The target is Avd, a bacterial diversity-generating retroelement protein.

Target sequence: MEVRMDERKQSPIFARTSDFIIWLLDHTEKFPKSERFRMGKRIEDSVFSFYELLIEATRSTKRKRQLLIQADVELEKLRLYVRMSQQRRLTSLPQYRFAAGVLIEIGKLLGGWLKTVPEI

Starting binder sequence: MEELKKESREELEKLAKKLEEIMEAINEVYQGAMEEIQELHKAGEISEETFEKLYNGAMKGLFRNFSAVEKIFMETKELL

In silico complex, binder last:
């Protein structure tokens, strides 16, 4: 059955990403001041860019696959930045495992969405 | 005053370590729960609707419980 690409059908990925954004903003706000404008900004920009690409994908038939592929690239960047924040000790190991685990689940939801979009 | 401060700091460090262990346990418990729910779905033992309900519930629980302990952990670290 064809999956209609509106927000109701993709509610789980939007809900998980929204919850994650809220957690992430609280987390990066607690970075040392010097890191908020560097690593914090990178993380925040990446997660908002990801979310915005998902929104665009719900509203475009013509560019939907391209937008979802761009979102997947942004998600990979986000995973990298979160790992770097742990390596720089801005994120504790339990916080990193929480964030990495959530990002894995979001990635599974994105992969499932992408499978519903025909290659053309 | 140094002796009181040193002793209190030592106990706060022990608390922070225990809170980290609890945060790890929350991660592990919910990861295990989500894996069990996925296995039931793959095996055809639960419907897609039931899977989504249970999986979403587990994810919400993870967010809520991890964040609650995390708040205490961060407050403890700020005192150190």
């Amino acid at each position: 059955m064809e999956v209609r690409m509106d927000e109701r059908k993709q509610s789980p990925i939007f809900a998980r990403t929204s919850d994650f954004i809220i957690w992430l903003l609280d987390h990066t706000e607690k970075f040392p001041k010097s890191e908020r404008f560097r690593m914090g900004k990178r993380i925040e920009d990446s997660v908002f860019s990801f979310y915005e690409l998902l929104i665009e994908a719900t509203r475009s038939t013509k560019r939907k696959r391209q937008l979802l592929i761009q979102a997947d690239v942004e998600l990979e960047k986000l995973r990298l930045y979160v790992r770097m924040s742990q390596q720089r000790r801005l994120t504790s190991l339990p916080q990193y495992r929480f964030a990495a685990g959530v990002l894995i689940e979001i990635g599974k939801l994105l992969g499932g969405w992408l499978k519903t979009v025909p290659e053309i | 005053m140094e002796e009181l401060k040193k002793e209190s700091r030592e106990e706060l460090e022990k608390l922070a370590k225990k809170l980290e262990e609890i945060m790890e346990a929350i991660n592990e418990v919910y990861q295990g729960a989500m894996e069990e729910i996925q296995e039931l779905h793959k095996a055809g033992e639960i419907s897609e609707e039931t899977f989504e309900k249970l999986y979403n519930g587990a994810m919400k629980g993870l967010f809520r419980n991890f964040s609650a302990v995390e708040k205490i952990f961060m407050e403890t670290k700020e005192l150190l």

All structures and binding effects described here come from computation, with none measured at the bench.

The binder bearing N to P at position 27 and F to Y at position 73 is predicted to perform far below the starting design, our initial reference. In binder helix 2, N27 hydrogen-bonds to the backbone of target P94 and rests against target F98. Proline keeps only the F98 contact, while binder E20 loses target P94 and binder E24 loses its packing and salt bridge with target R97. Position 73 has no stable partner either way, so I suspect the proline, which cannot donate a hydrogen bond and tends to distort helices.

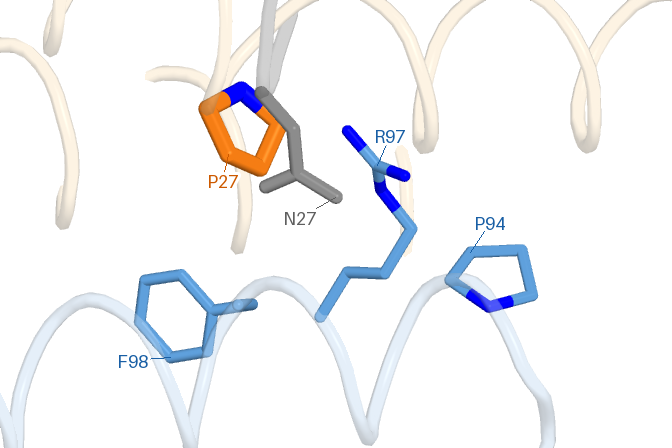
N to P at position 27 near target P94, R97 and F98, with the old side chain gray, the new one orange and target residues blue. In every panel, a dashed line is a polar contact in that particular model; some don't hold up in repeat predictions, and the text doesn't count them.

Checked in silico, N to W at position 27 with F to M at position 66 looks like a major downgrade. In the reference, F66 on binder helix 3 lies against target P94, Q95 and F98, sharing a patch with binder N27. The mutant cannot be placed reliably, so there are no new contacts to read. A bulky indole and a missing phenyl ring could each spoil that fit.

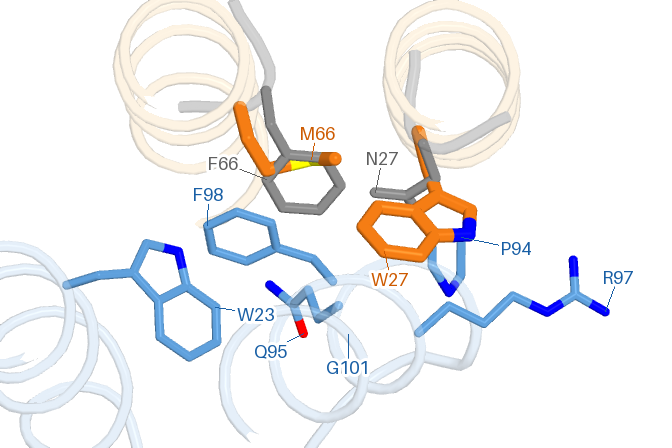
N to W at position 27 and F to M at position 66, around target P94, Q95 and F98.

Two replacements are made, Q to E at position 38 and F to M at position 63, and predicted binding declines. Binder Q38 only grazes target E105 and K108, whereas glutamate forms a salt bridge with K108. Methionine retains the contacts of binder F63 with target D19, F20 and F98 but loses V102. The new charge pair may be too little to repay the loss of a broad, rigid ring.

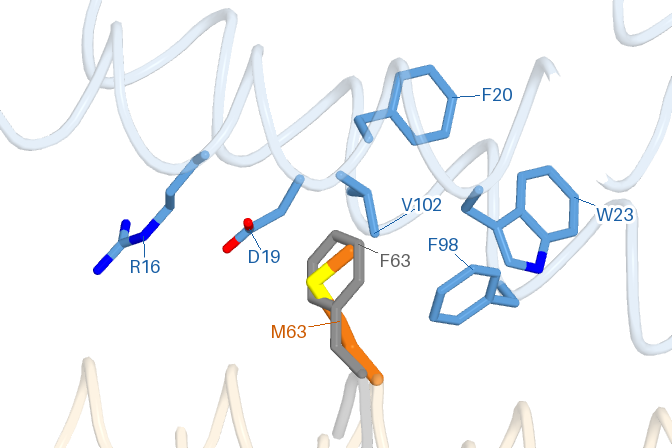
F to M at position 63, with target D19, F20, F98 and V102.

The mutant carrying F to H at position 66 and E to V at position 70 falls far short of the reference in the predictions. Binder E70 normally hydrogen-bonds to target W23 and Q95, which a valine side chain cannot do, and histidine is more polar than the phenylalanine it replaces. The binder now sits differently, with its H66 hydrogen-bonded to target Y51 and its V70 against target F14 and I55. I read this as the loss of the original anchorage.

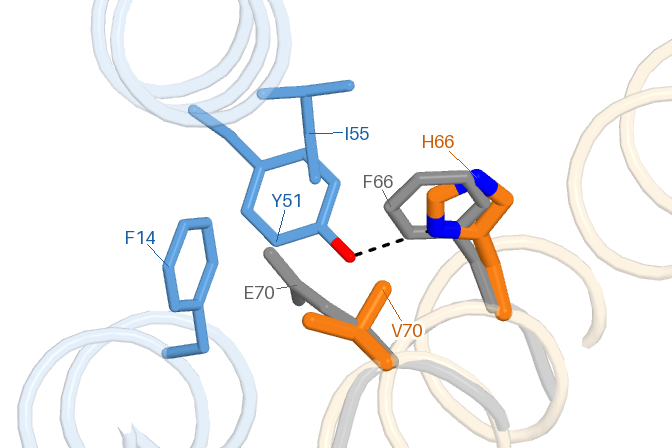
F to H at position 66 and E to V at position 70 near target F14, Y51 and I55, with the old binder overlaid on the mutant's pose.

On computation, E to D at position 20 with E to G at position 24 looks much worse. Both binder glutamates lean on target P94, and binder E24 also pairs with target R97. No dependable arrangement emerges for the mutant. Glycine removes the salt-bridging side chain and may loosen helix 2, although the shorter aspartate could contribute too.

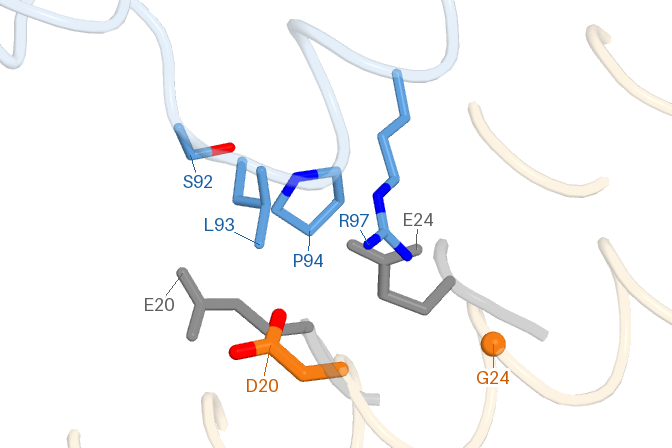
E to D at position 20 and E to G at position 24, overlaid on the reference pose beside target P94 and R97.

With E to N at position 20 and F to M at position 63, the expected outcome is a steep decline. The binder gives up a charge beside target P94 and the ring that spans target D19, F20, F98 and V102, and its placement becomes uncertain. Both mutants with methionine at 63 have now fared poorly, which suggests that the ring matters, though neither tests it alone.

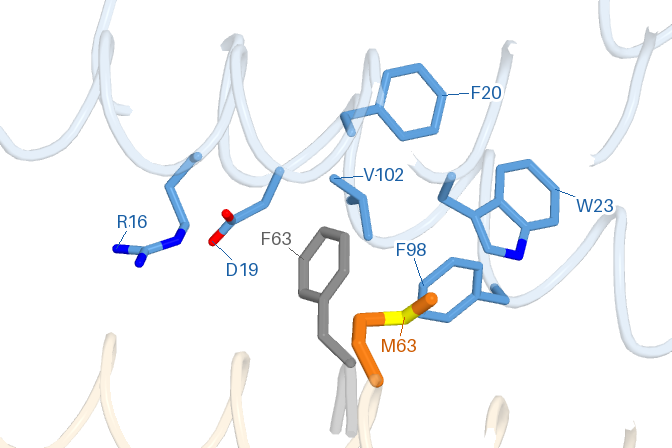
F to M at position 63, overlaid on the reference pose among target D19, F20, F98 and V102.

The binder with Q to I at position 38 and F to Y at position 66 is modelled as greatly underperforming the reference. It has no well-defined position on the target. Binder Q38 is marginal to the interface, whereas binder F66 nestles against target P94, Q95 and F98. There may be no room or partner for an added hydroxyl there, but I cannot separate that from the effect of a branched isoleucine in helix 2.

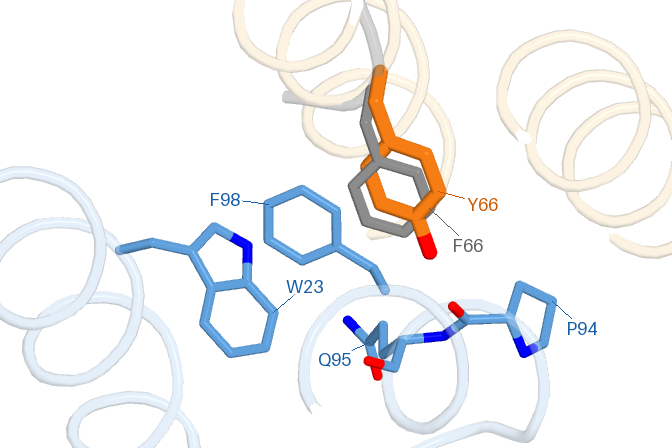
F to Y at position 66, superposed on the reference pose with target W23, P94, Q95 and F98.

Evaluated computationally, N to L at position 27 with Y to F at position 55 looks like a downgrade. Each replacement removes a hydrogen-bonding group: the amide that meets the backbone of target P94, and the hydroxyl that meets target E105. The binder adopts another orientation, in which its L27 touches target R97 and I104 and makes a backbone hydrogen bond to R97, while its F55 has no lasting contact. The two polar groups probably help set the register of the helices.

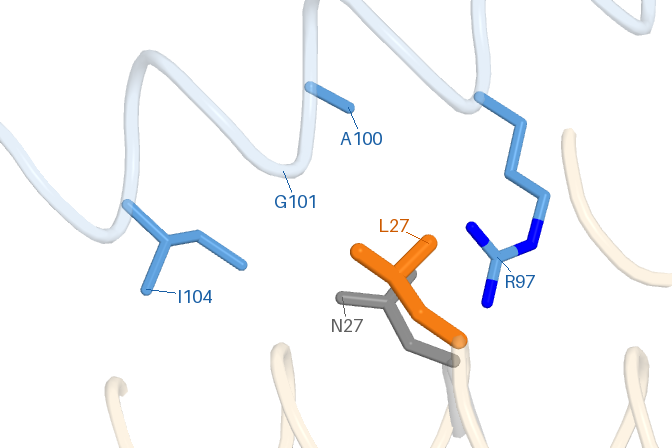
N to L at position 27 near target R97 and I104, with the old binder overlaid on the mutant's pose.

The binder receives K to E at position 60 and F to Q at position 63, and computed binding drops sharply. Binder K60 only brushes target R16, and an acid might seem a better neighbour for that arginine. Glutamine, however, puts a polar amide where binder F63 meets the hydrophobic target residues F20, F98 and V102. That seems the likelier cost, though the modelled complex is too uncertain to confirm it.

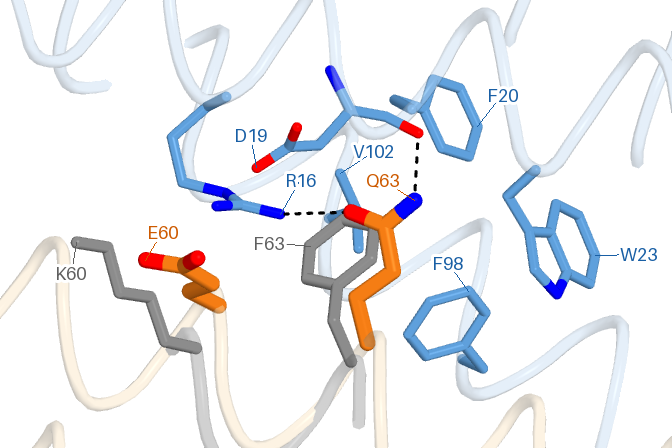
F to Q at position 63 and K to E at position 60, with target R16, F20, F98 and V102.

A mutant bearing E to D at position 70 and M to E at position 74 is predicted to trail the reference badly. Aspartate shortens the acid that reaches target W23 and Q95, and glutamate replaces the methionine lying along target K30. One might hope for a salt bridge to that lysine, but no credible binding mode appears, and this pair alone cannot tell us which replacement is responsible.

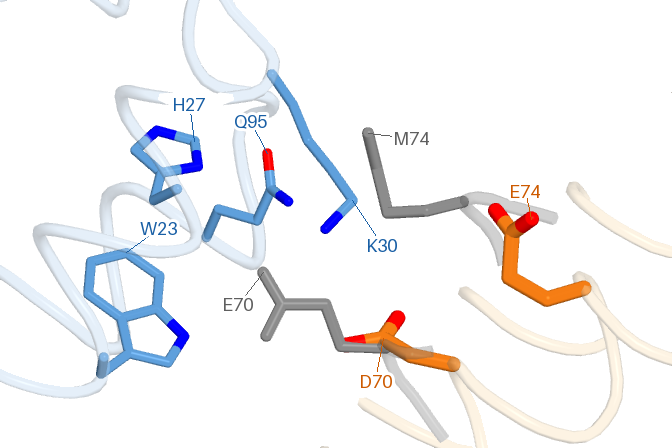
E to D at position 70 and M to E at position 74, overlaid on the reference pose with target W23, K30 and Q95.

In silico, N to V at position 27 with E to Q at position 78 looks like a large step down. Valine still touches target F98 but loses the hydrogen bond to target P94. Binder position 78 gives up its faint contact with target K30, and binder M74 comes away from that lysine too. Every replacement of binder N27 has accompanied a decline, which points to its amide, although each came with a second change.

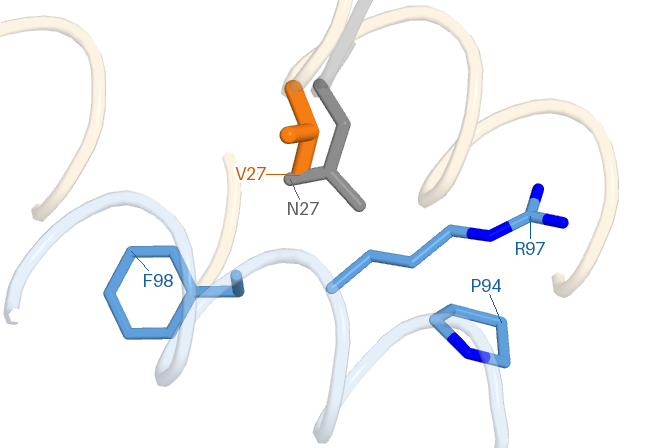
N to V at position 27, beside target P94, R97 and F98.

The replacements are E to D at position 24 and E to I at position 70, and the predicted result is a severe decline. The mutant's placement is unresolved, so I can only reason from the reference. Isoleucine cannot accept the hydrogen bonds from target W23 and Q95, and aspartate may reach target R97 less easily than binder E24 does.

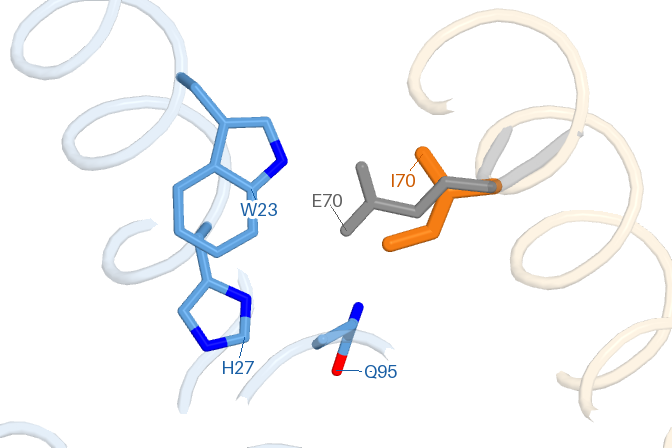
E to I at position 70, superposed on the reference pose near target W23, H27 and Q95.

The binder carrying F to R at position 66 and M to Y at position 74 performs far below the reference in the calculations. It finds no convincing seat on the target. Arginine brings a charge into the largely nonpolar patch around target P94 and F98, and tyrosine puts a stiff ring where a flexible methionine meets target K30. Either could hurt, but the result fits the poor showing of the other mutants lacking binder F66.

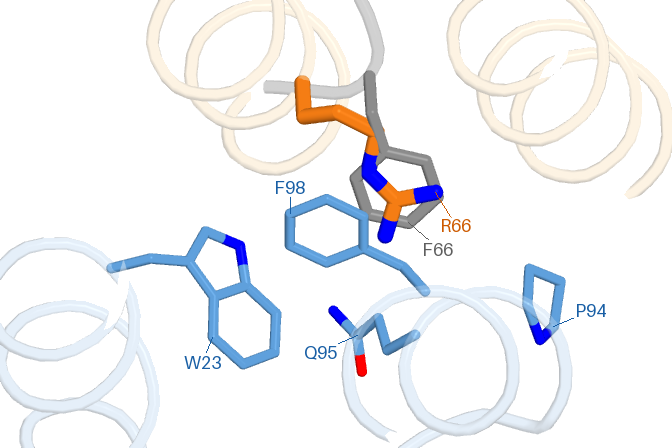
F to R at position 66, with target W23, P94, Q95 and F98.

Checked by computation, E to D at position 70 with F to Y at position 73 looks like an upgrade, and this mutant becomes the reference. Aspartate keeps both hydrogen bonds to target W23 and Q95. It no longer packs against W23, but binder F66 now does. Binder Y73 reaches target S92, where phenylalanine had no regular partner, and binder E78 gains a salt bridge with target K30. Both replacements appeared earlier in poor mutants, which casts suspicion on their companions there, binder P27 and E74. Which of the two supplies the gain remains open.

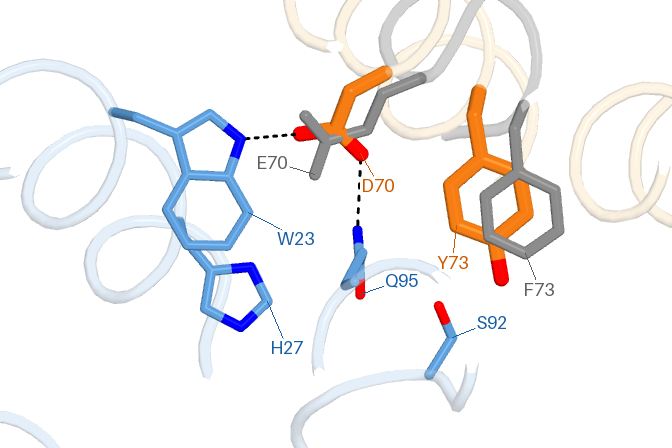
E to D at position 70 and F to Y at position 73, with target W23, S92 and Q95.

The new reference receives M to H at position 23 and K to N at position 71, and modelled binding falls steeply. Binder M23 lies against target P94 and Q95 in this reference. Histidine keeps only P94, and binder E24 stops packing against target R97. Position 71 loses just a glancing contact with target D26, so I suspect that the polar, rigid imidazole fits less well than methionine.

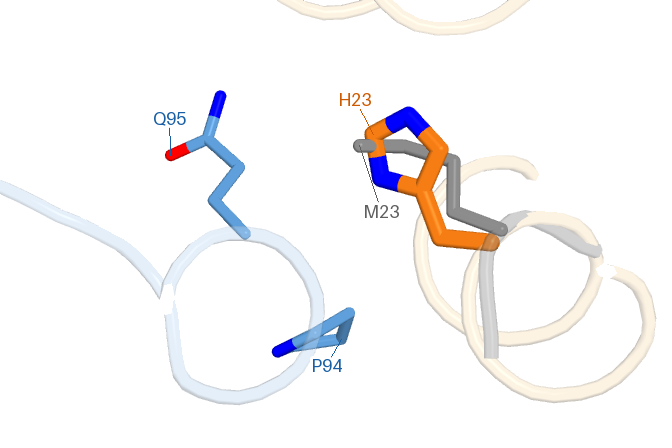
M to H at position 23, beside target P94 and Q95.

The binder bearing E to L at position 7 and Q to F at position 31 is predicted to outperform the reference, and both replacements are carried forward. Binder Q31 has no consistent partner, but phenylalanine covers target F98, G101 and V102, and binder Q38 gains a hydrogen bond to target K108. A glycine leaves room on a helix surface, so the ring plausibly extends the hydrophobic interface over G101. Position 7, in a binder loop, makes no sustained contact before or after, though an indirect contribution is possible.

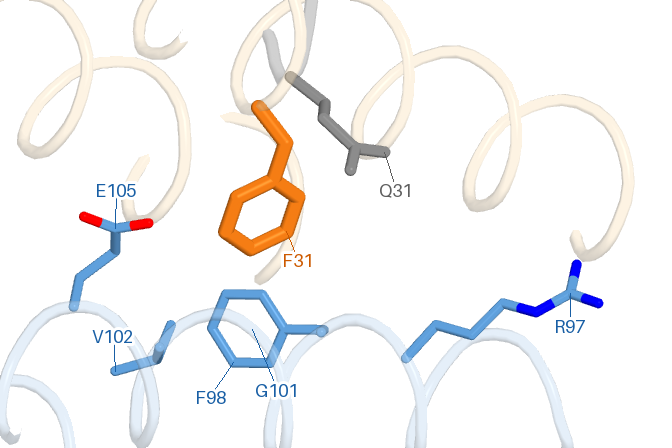
Q to F at position 31, with target F98, G101 and V102.

Modelled on this updated reference, E to L at position 24 with F to D at position 31 looks like a major downgrade. The complex is no longer predicted with any certainty. Leucine cannot form the salt bridge with target R97, and aspartate offers a charge to the nonpolar surface of target F98, G101 and V102. Both are plausible reasons for the loss.

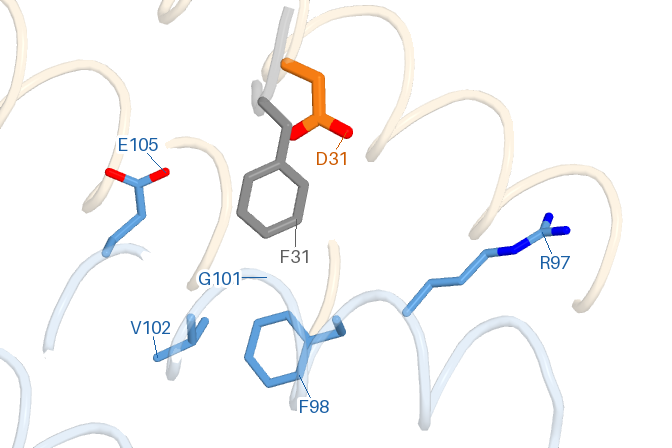
F to D at position 31, overlaid on the reference pose near target F98, G101 and V102.

The binder is changed by E to D at position 20 and L to Y at position 62, and predicted binding declines. Both positions keep their partners, target P94 and F98 respectively. The losses lie nearby, as binder M23 leaves P94 and binder F31 leaves F98. The larger tyrosine may crowd its neighbours around F98, or the shorter acid may alter how helix 2 sits.

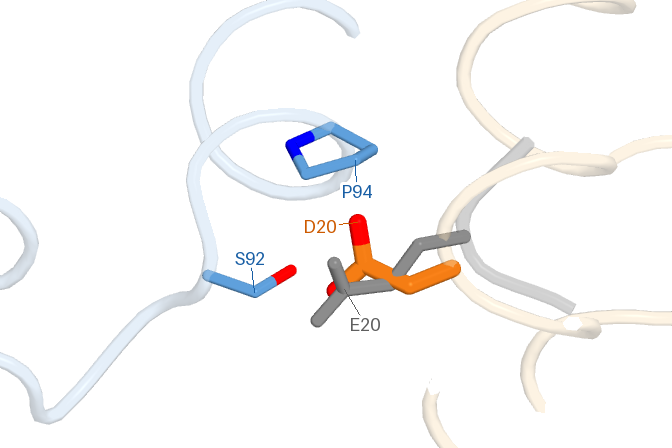
E to D at position 20, beside target S92 and P94.

The best design overall therefore carries E to L at position 7, Q to F at position 31, E to D at position 70 and F to Y at position 73. It is predicted to bind far better than the start, and its interface is modelled with confidence.

Final binder sequence: MEELKKLSREELEKLAKKLEEIMEAINEVYFGAMEEIQELHKAGEISEETFEKLYNGAMKGLFRNFSAVDKIYMETKELL

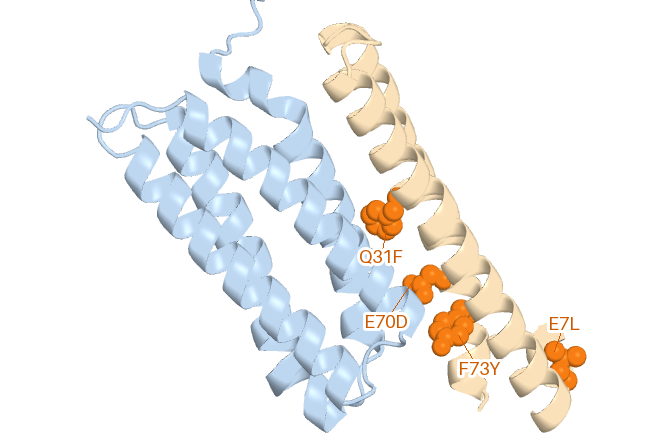
The whole final complex, with the target pale blue, the binder pale orange and side chains that differ from the start as orange spheres.

Because the replacements came in pairs, preferences at single positions are inferences. The predictions favor a hydrophobic centre, presented by binder helices 2 and 3, around target F98. That means phenylalanine at binder position 31 over target G101 and V102, at 63 against target F20 and V102, and at 66 between target W23 and P94. Leucine at binder position 62 and methionine at 23 complete the packing on target F98 and P94.

Around that centre, they favor matched polar partners: binder N27 for the backbone of target P94, binder E24 for target R97, binder Y55 for target E105, and an acid at binder position 70 for target W23 and Q95, best seen as aspartate together with tyrosine at 73. At the edges, binder M74 and E78 hold target K30, while binder Q38 and N56 hydrogen-bond to target K108 and R16. The things to avoid are polar, charged or flexible substitutes for the central phenylalanines, extra bulk beside target F98, proline or glycine in the contact stretch of helix 2, and nonpolar side chains in place of these hydrogen bonds and salt bridges.